# Designing a minibinder for a Methylobacterium transcriptional regulator

The target is a transcriptional regulator from Methylobacterium, and the binder is a 65-residue minibinder. The site poses a mixed chemical problem. One side is a helix carrying charged residues (Lys3, Glu4, Arg7) beside small or greasy ones (Leu5, Ala8, Ala11, Leu12). The other is a strand, Gly66 to Ser73, with mostly small side chains and a backbone open to pairing, flanked by charged Arg63 and Asp65. A binder has to cover shallow hydrophobic ground, pair with the strand and satisfy the charges at the edges.

The starting design lays its fourth strand, around Ala47, along the target strand. Structures and binding effects alike are computed estimates here, and only experiments could confirm them.

Target sequence: MEKELIRAGRALLGWSQEDLAQHSGVSRQIIARFENGSRQPHSANLQQLVSALRAAGVTEVRRKDGSAGVIASAEALQAARNAGGGSA

Starting design: SRRLVKAKLLVQIEGEPEQEIELELTEITYEDGSKVYLVEVNGYHFALVKNKKGNFPLPRAPALQ

Predicted structure:
């Protein structure tokens, strides 16, 4: 589930793995390992990734049935794309 | 890959009762077969992940201000 939430947050923001690494302080290699499912993230790394998404205006939505997602306002997405998503 | 899909989702806007709305979602499929769904409700953007039974979470959107 955590892998899917990180992907969902990046998809919402239009961020690459490298963009998330720059904003979170977690190396791109660690992020790639989360997403390919080869290793569970340590809690400290997960907290850094979540904090970066939250700082960009992304909030988690969790349900008891295991469904989940993330939300951001249009204004937050615009600001996040201006601040970080334009690296190329 | 991305494709547009239509689905009826149970949605709640703050201060209003839950309602079923037909929405257009962007379905993103990753190489491992996992999917994320992008949708806009009341000016808020969601990226949703289905549960094991294939159900979406109830999106809760703030009221417009």
């Amino acid at each position: 589930m955590e892998k899917e939430l990180i992907r969902a947050g990046r998809a919402l923001l239009g961020w690459s793995q490298e963009d998330l690494a720059q904003h979170s302080g977690v190396s791109r290699q660690i992020i790639a390992r989360f997403e390919n499912g080869s290793r569970q993230p340590h809690s400290a790394n997960l907290q850094q990734l979540v904090s970066a998404l939250r700082a960009a205006g992304v909030t988690e939505v969790r349900r008891k049935d295991g469904s989940a997602g993330v939300i951001a306002s249009a204004e937050a997405l615009q600001a996040a794309r201006n601040a970080g998503g334009g690296s190329a | 890959s991305r494709r547009l899909v239509k689905a009826k989702l149970l949605v709640q806007i703050e201060g209003e009762p839950e309602q079923e709305i037909e929405l257009e979602l962007t379905e993103i499929t990753y190489e491992d077969g996992s999917k994320v769904y992008l949708v806009e409700v009341n000016g808020y953007h969601f990226a949703l992940v289905k549960n094991k039974k294939g159900n979406f979470p109830l999106p809760r959107a703030p009221a417009l201000q």

## 1. Tyr30 to Trp, Val36 to Thr, Val49 to Leu, Asn55 to Lys

In the starting design, binder Tyr30 packs against target Arg7 and Val36 against Ala8. Val49 sits on Glu4 and pairs through its backbone with Ala68, while loop residue Asn55 only comes near Asp65 and Ser67. The four mutations together are predicted to improve binding, and this variant becomes the current lead. Trp30 now also reaches Ala11, and Leu49 adds Leu5 and Ala68. Thr36 stays on Ala8, and Lys55 lies near Ser67. The larger hydrophobic side chains at 30 and 49 may help, but the variant cannot separate the four.

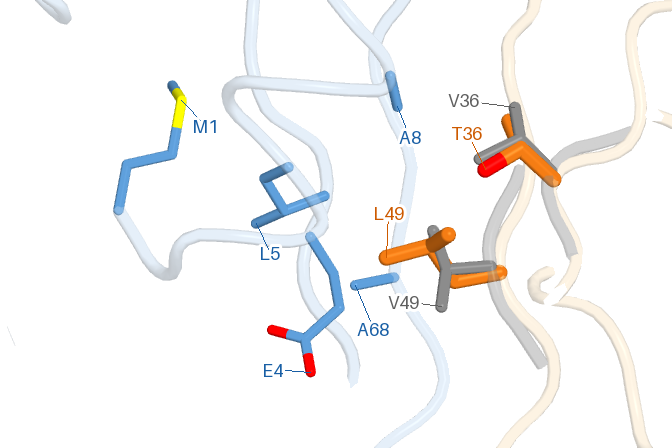
Close-up of Val49 to Leu and Val36 to Thr, with the old side chains gray, the new ones orange, and target residues Met1, Glu4, Leu5, Ala8 and Ala68 blue. These views use one predicted model apiece and draw its polar contacts as dashes; some don't hold up in repeat predictions, and the text doesn't count them.

## 2. Trp30 to Phe, Leu49 to Ala, Asn51 to Asp, Pro57 to Phe

Trp30 covers Arg7 and Ala11, and Leu49 covers Glu4, Leu5 and Ala68. In the loops, the Asn51 side chain hydrogen-bonds to both the side chain and backbone of target Asp65, and Pro57 rests on Ser67 and Ala68. The combined variant is predicted to impair binding severely, so the current lead stands. Phe30 loses Ala11, Ala49 loses its packing on Ala68, and Asp51 gives up both hydrogen bonds. Phe57 spreads onto Arg62 and Arg63, which does not make up the difference. A negative charge introduced near Asp65 is one plausible cost among several.

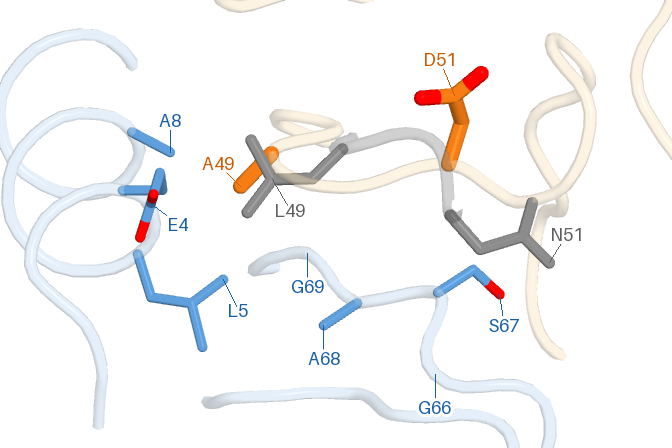
Close-up of Leu49 to Ala and Asn51 to Asp, with target residues Glu4, Leu5, Ala8, Gly66, Ser67, Ala68 and Gly69.

## 3. Pro57 to Tyr

This variant changes only Pro57, the loop residue resting on target Ser67 and Ala68. The mutation is computed to be unfavorable, and the current lead is kept. Tyr57 leaves those two residues and packs on Arg63 instead. Meanwhile Asn51, itself unchanged, loses its hydrogen bonds to Asp65. The bulkier ring probably disturbs the loop, at the expense of Asn51's polar contacts.

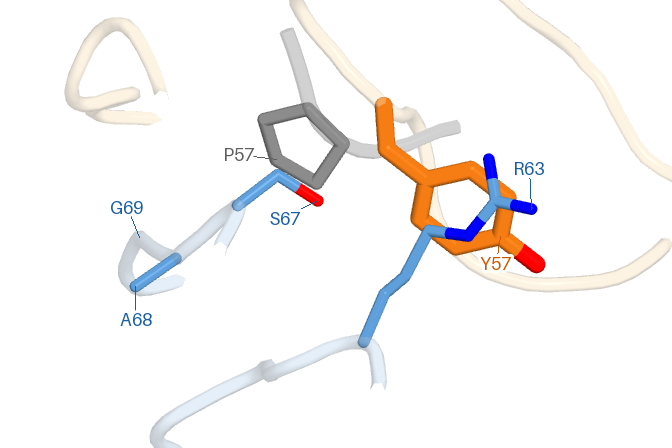
Close-up of Pro57 to Tyr, with target residues Arg63, Ser67, Ala68 and Gly69.

## 4. His45 to Trp

His45, on the fourth strand, pairs through its backbone with target Ala72 while its side chain packs on Ala74 and Leu77. Replacing it with Trp is predicted to improve binding, and the variant becomes the current lead. Trp45 keeps the same partners and the same backbone pairing, so the contacts alone do not show a gain. A larger, more hydrophobic ring against Ala74 and Leu77 is the likely reason.

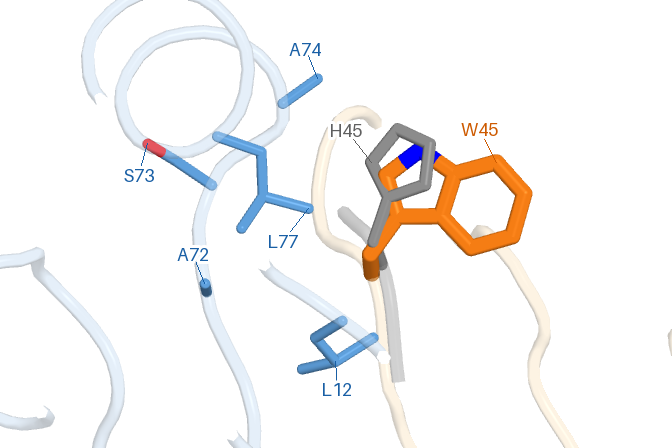
Close-up of His45 to Trp, with target residues Leu12, Ala72, Ser73, Ala74 and Leu77.

## 5. Phe56 to Leu, Pro59 to Leu

Both mutations lie at the margin of the interface: Phe56 only grazes target Ser67, and Pro59 has no lasting contact. The pair is computed to be favorable and is carried forward as the current lead. Neither new leucine gains a contact of its own. Elsewhere, Trp45 now reaches Leu12, while Leu49 and Pro57 let go of Ala68. These shifts do not clearly explain the improvement, and neither mutation can be credited alone.

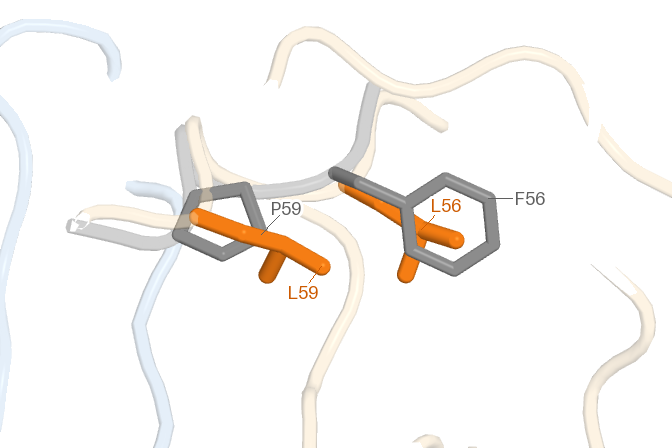
Close-up of Phe56 to Leu and Pro59 to Leu, with no target residue close enough to be drawn.

## 6. Ala47 to Ile, Leu48 to Met

Ala47 sits mid-strand, packed on target Ala8 and Leu12 and paired through its backbone with Val70. Neighboring Leu48 only skims Ala68 and Gly69. Together these mutations are predicted to impair binding by a large margin, leaving the current lead in place. Ile47 keeps all of Ala47's partners and Met48 stays near the same two residues, but Thr36 loses Ala8 and Trp45 loses Leu12. Added bulk at 47 may crowd its neighbors, though Met48 could contribute too.

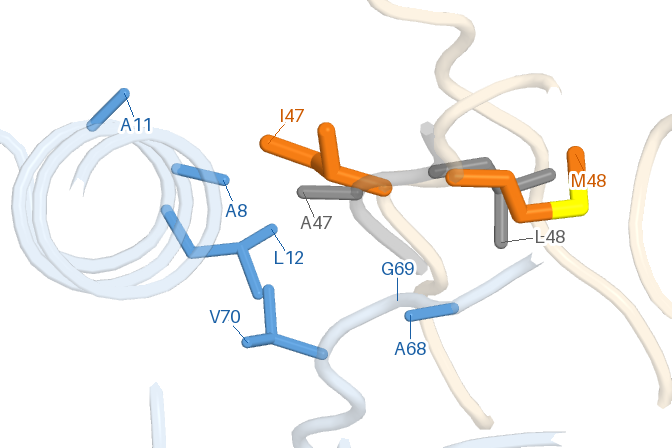
Close-up of Ala47 to Ile and Leu48 to Met, with target residues Ala8, Ala11, Leu12, Ala68, Gly69 and Val70.

## 7. Ala47 to Tyr, Arg60 to Val

The same alanine, on Ala8 and Leu12, is changed here to an aromatic residue. Arg60, whose positive charge lies close to that of target Arg63, becomes neutral. The variant is computed to be strongly unfavorable, and the current lead does not change. Tyr47 adds Ala11 to its contacts, and Val60 sits near Arg63 and Ile71. Yet Thr36 again loses Ala8 and Trp45 loses Leu12. The size of Tyr47 is a likely problem, although the two mutations are not separated.

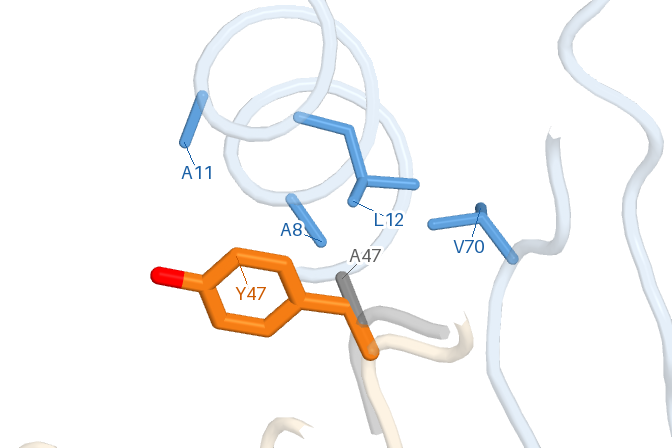
Close-up of Ala47 to Tyr, with target residues Ala8, Ala11, Leu12 and Val70.

## 8. Leu58 to Phe

Leu58 meets the target through its backbone, which hydrogen-bonds to Arg63. With Phe in its place, predicted binding is essentially unchanged, and the current lead is retained. The backbone hydrogen bond survives, and Arg60 moves out of close range of Arg63. Since the backbone makes the contact, exchanging one hydrophobic side chain for another may simply matter little.

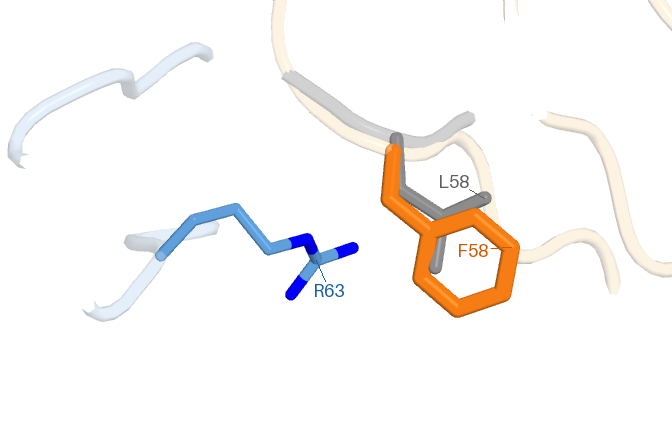
Close-up of Leu58 to Phe, with target residue Arg63.

## 9. Gly43 to Ser, Tyr44 to Phe, Asn51 to Asp, Arg60 to Lys

Gly43 pairs through its backbone with target Ala74, Tyr44 packs on Ile71 and Ser73, Asn51 hydrogen-bonds to Asp65, and Arg60 sits near Arg63. This combination is predicted to impair binding, so the current lead remains. Ser43 and Phe44 preserve their predecessors' contacts, and Lys60 packs on Arg63. Asp51, however, trades its hydrogen bonds for a like charge facing Asp65, and Trp45 loses Leu12. Repulsion between the two acids is a reasonable suspect, but four mutations changed together.

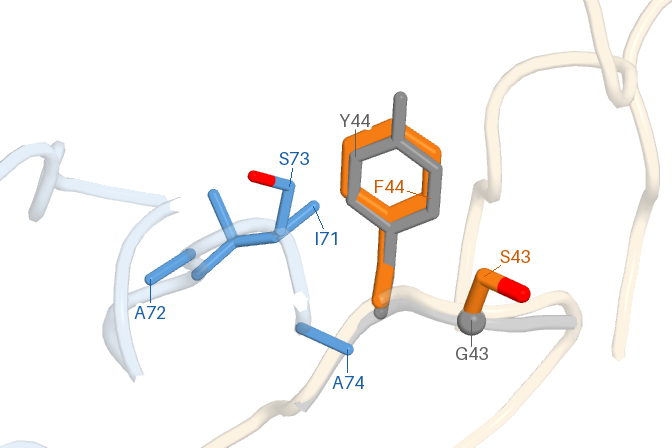
Close-up of Tyr44 to Phe and Gly43 to Ser, with target residues Ile71, Ala72, Ser73 and Ala74.

## 10. Leu49 to Val

In the current lead, Leu49 packs on target Glu4 and Leu5 and pairs through its backbone with Ala68. Shortening it to Val is computed to be unfavorable, and the lead stays as it was. Val49 keeps the backbone pairing and Glu4, but exchanges Leu5 for Met1. The smaller side chain probably covers the hydrophobic patch less well.

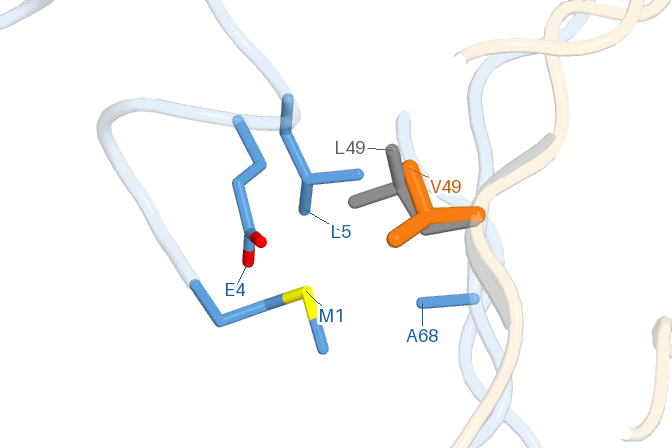
Close-up of Leu49 to Val, with target residues Met1, Glu4, Leu5 and Ala68.

## 11. Tyr44 to Met, Leu49 to Val

Here Leu49 to Val returns alongside a mutation at Tyr44, which packs on target Ile71 and Ser73. The pair is predicted to leave binding about level with the current lead, which is not replaced. Met44 adds Ala72 to its contacts, Val49 again swaps Leu5 for Met1, Pro57 picks up Ala68, and Trp45 loses Leu12. Because Val49 alone is predicted to be harmful, Met44 may compensate, but it is not tested by itself.

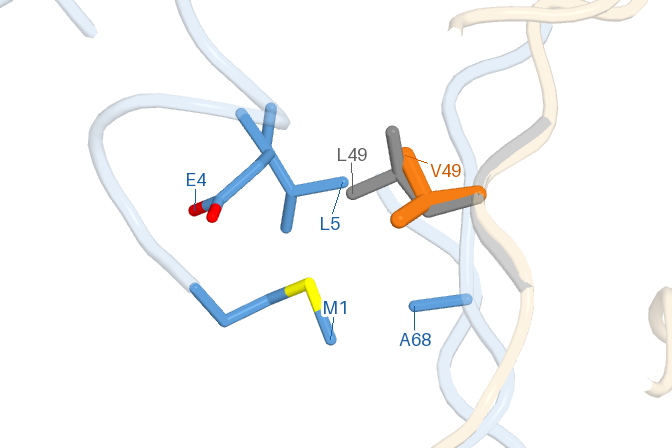
Close-up of Leu49 to Val, made together with Tyr44 to Met, with target residues Met1, Glu4, Leu5 and Ala68.

## 12. Asn51 to Tyr

This variant tests position 51 alone. Asn51 hydrogen-bonds to the side chain and backbone of target Asp65 and packs on Asp65, Gly66 and Ser67. Its replacement by Tyr is predicted to impair binding greatly, and the current lead holds. Tyr51 keeps no steady contact with the target. Leu49 gains Ala68, while Trp45 loses Leu12. Loss of the polar contacts with Asp65 is the most likely reason.

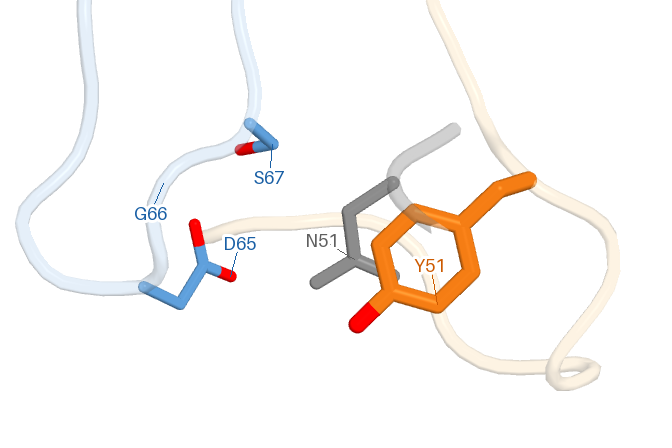
Close-up of Asn51 to Tyr, with target residues Asp65, Gly66 and Ser67.

## 13. Leu58 to Asp, Ala61 to Val

Leu58 still holds target Arg63 through its backbone, and Ala61 has no steady contact. The two mutations are computed to be favorable together, and the variant becomes the current lead. Asp58 keeps the backbone hydrogen bond, and Val61 makes no steady contact either. A negative charge near Arg63 could add attraction, but no salt bridge appears, and Val61's share is unknown.

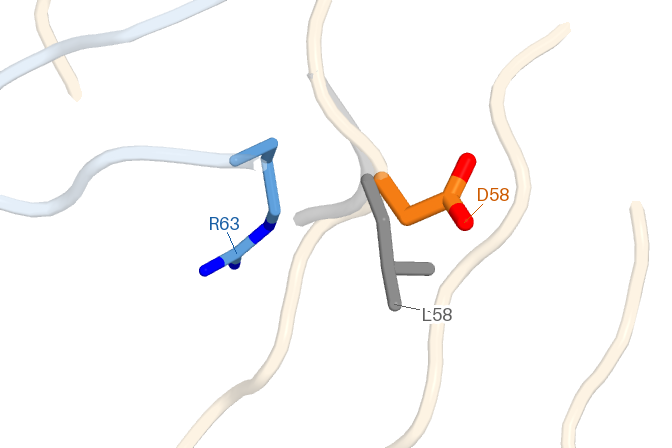
Close-up of Leu58 to Asp, with target residue Arg63.

## 14. Leu49 to Gln

Leu49, on Glu4 and Leu5, is now replaced by a polar side chain of similar length. The mutation is predicted to impair binding, and the current lead is unchanged. Gln49 keeps Glu4 and the backbone pairing with Ala68 but drops Leu5. A polar side chain is probably a poor match for that hydrophobic neighbor.

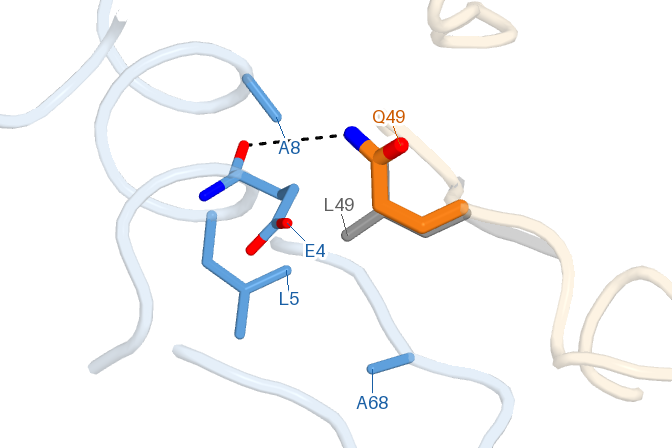
Close-up of Leu49 to Gln, with target residues Glu4, Leu5, Ala8 and Ala68.

## 15. Ala47 to Met

Ala47, still on Ala8 and Leu12, is changed by itself to a long, flexible residue. Predicted binding barely moves, and the current lead stays. Met47 keeps the old contacts and adds Ala11, while Thr36 loses Ala8. The gain and the loss may roughly cancel.

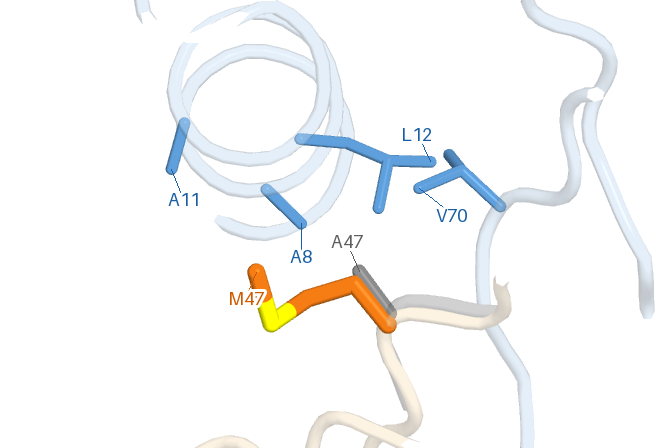
Close-up of Ala47 to Met, with target residues Ala8, Ala11, Leu12 and Val70.

## 16. Gly43 to Tyr

Gly43 touches the target only by backbone pairing with Ala74. Putting Tyr there is computed to be neutral, so the current lead is kept. The pairing persists, and the large new side chain finds no steady partner, which plausibly explains the lack of effect.

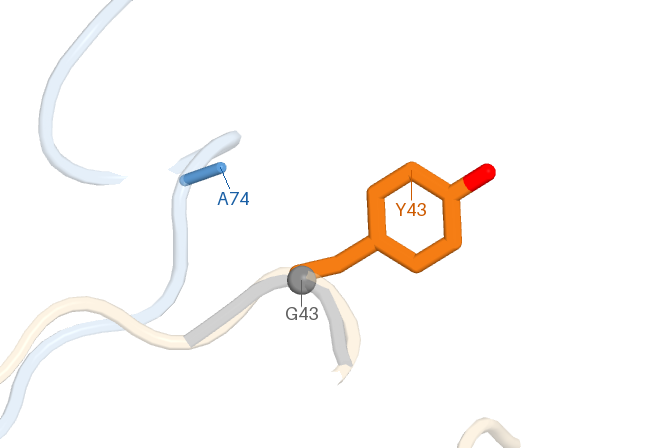
Close-up of Gly43 to Tyr, with target residue Ala74.

## 17. Asp32 to Trp

Asp32 forms salt bridges with target Lys3 and Arg7. Exchanging it for Trp is predicted to make little difference, and the current lead is not displaced. Trp32 makes no steady contact, so the salt bridges vanish without a visible replacement. The contacts do not explain why this costs so little.

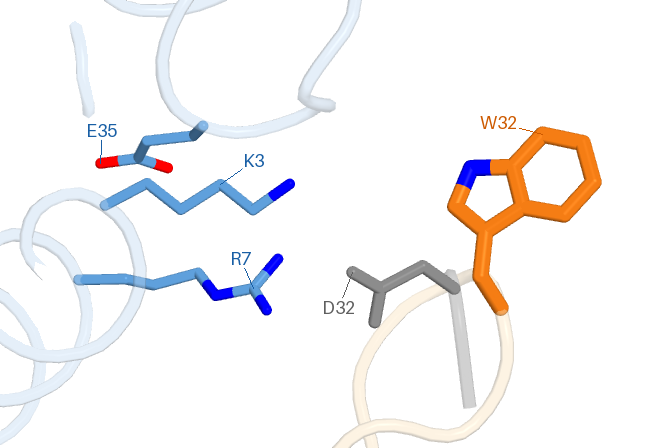
Close-up of Asp32 to Trp, with target residues Lys3, Arg7 and Glu35.

## The best design

The best design overall is the variant that pairs Leu58 to Asp with Ala61 to Val, built on the earlier gains. It is predicted to bind far better than the starting design.

Final design: SRRLVKAKLLVQIEGEPEQEIELELTEITWEDGSKTYLVEVNGYWFALLKNKKGKLPDLRVPALQ

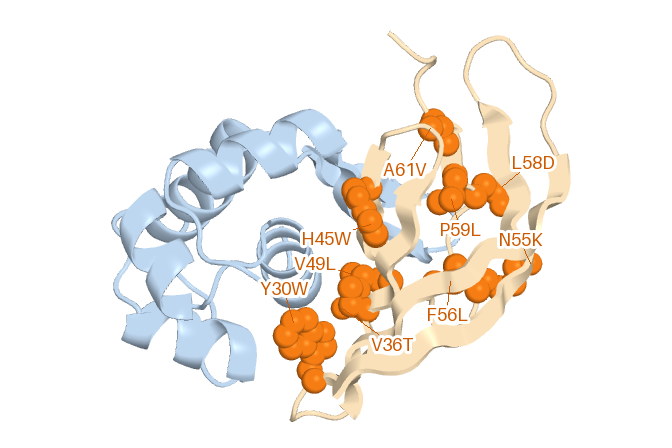
The whole final complex, with the target pale blue, the binder pale orange, and the side chains that differ from the start as orange spheres.

## What this target wants from a binder

The predictions favor a fourth binder strand that pairs with the target strand and carries well-sized hydrophobic side chains. Position 45 favors Trp over His against Ala74 and Leu77. Position 49 favors Leu beside Glu4 and Leu5: Val and Gln each look worse alone, and Ala appears in a variant that fares badly. Position 47, facing Ala8 and Leu12, suits small Ala. Met is tolerated, whereas Ile and Tyr occur in strongly unfavorable pairs, so bulk there is a risk.

Asn51 is the clearest polar anchor. It meets Asp65 with hydrogen bonds; Tyr loses them at a large predicted cost, and Asp appears only in combinations that fare worse. Nearby, Pro57 is preferred to Tyr, perhaps because it leaves Asn51 in place.

Other lessons are looser. Trp30 over Arg7 and Ala11 belongs to a favorable group but is not isolated, as is Asp58 near Arg63. Positions 43 and 58 make their contacts through the backbone, and single changes there are tolerated. Asp32's salt bridges look dispensable by prediction. The main things to avoid are a shortened or polar side chain at 49, the loss of Asn51, and a new acid facing Asp65.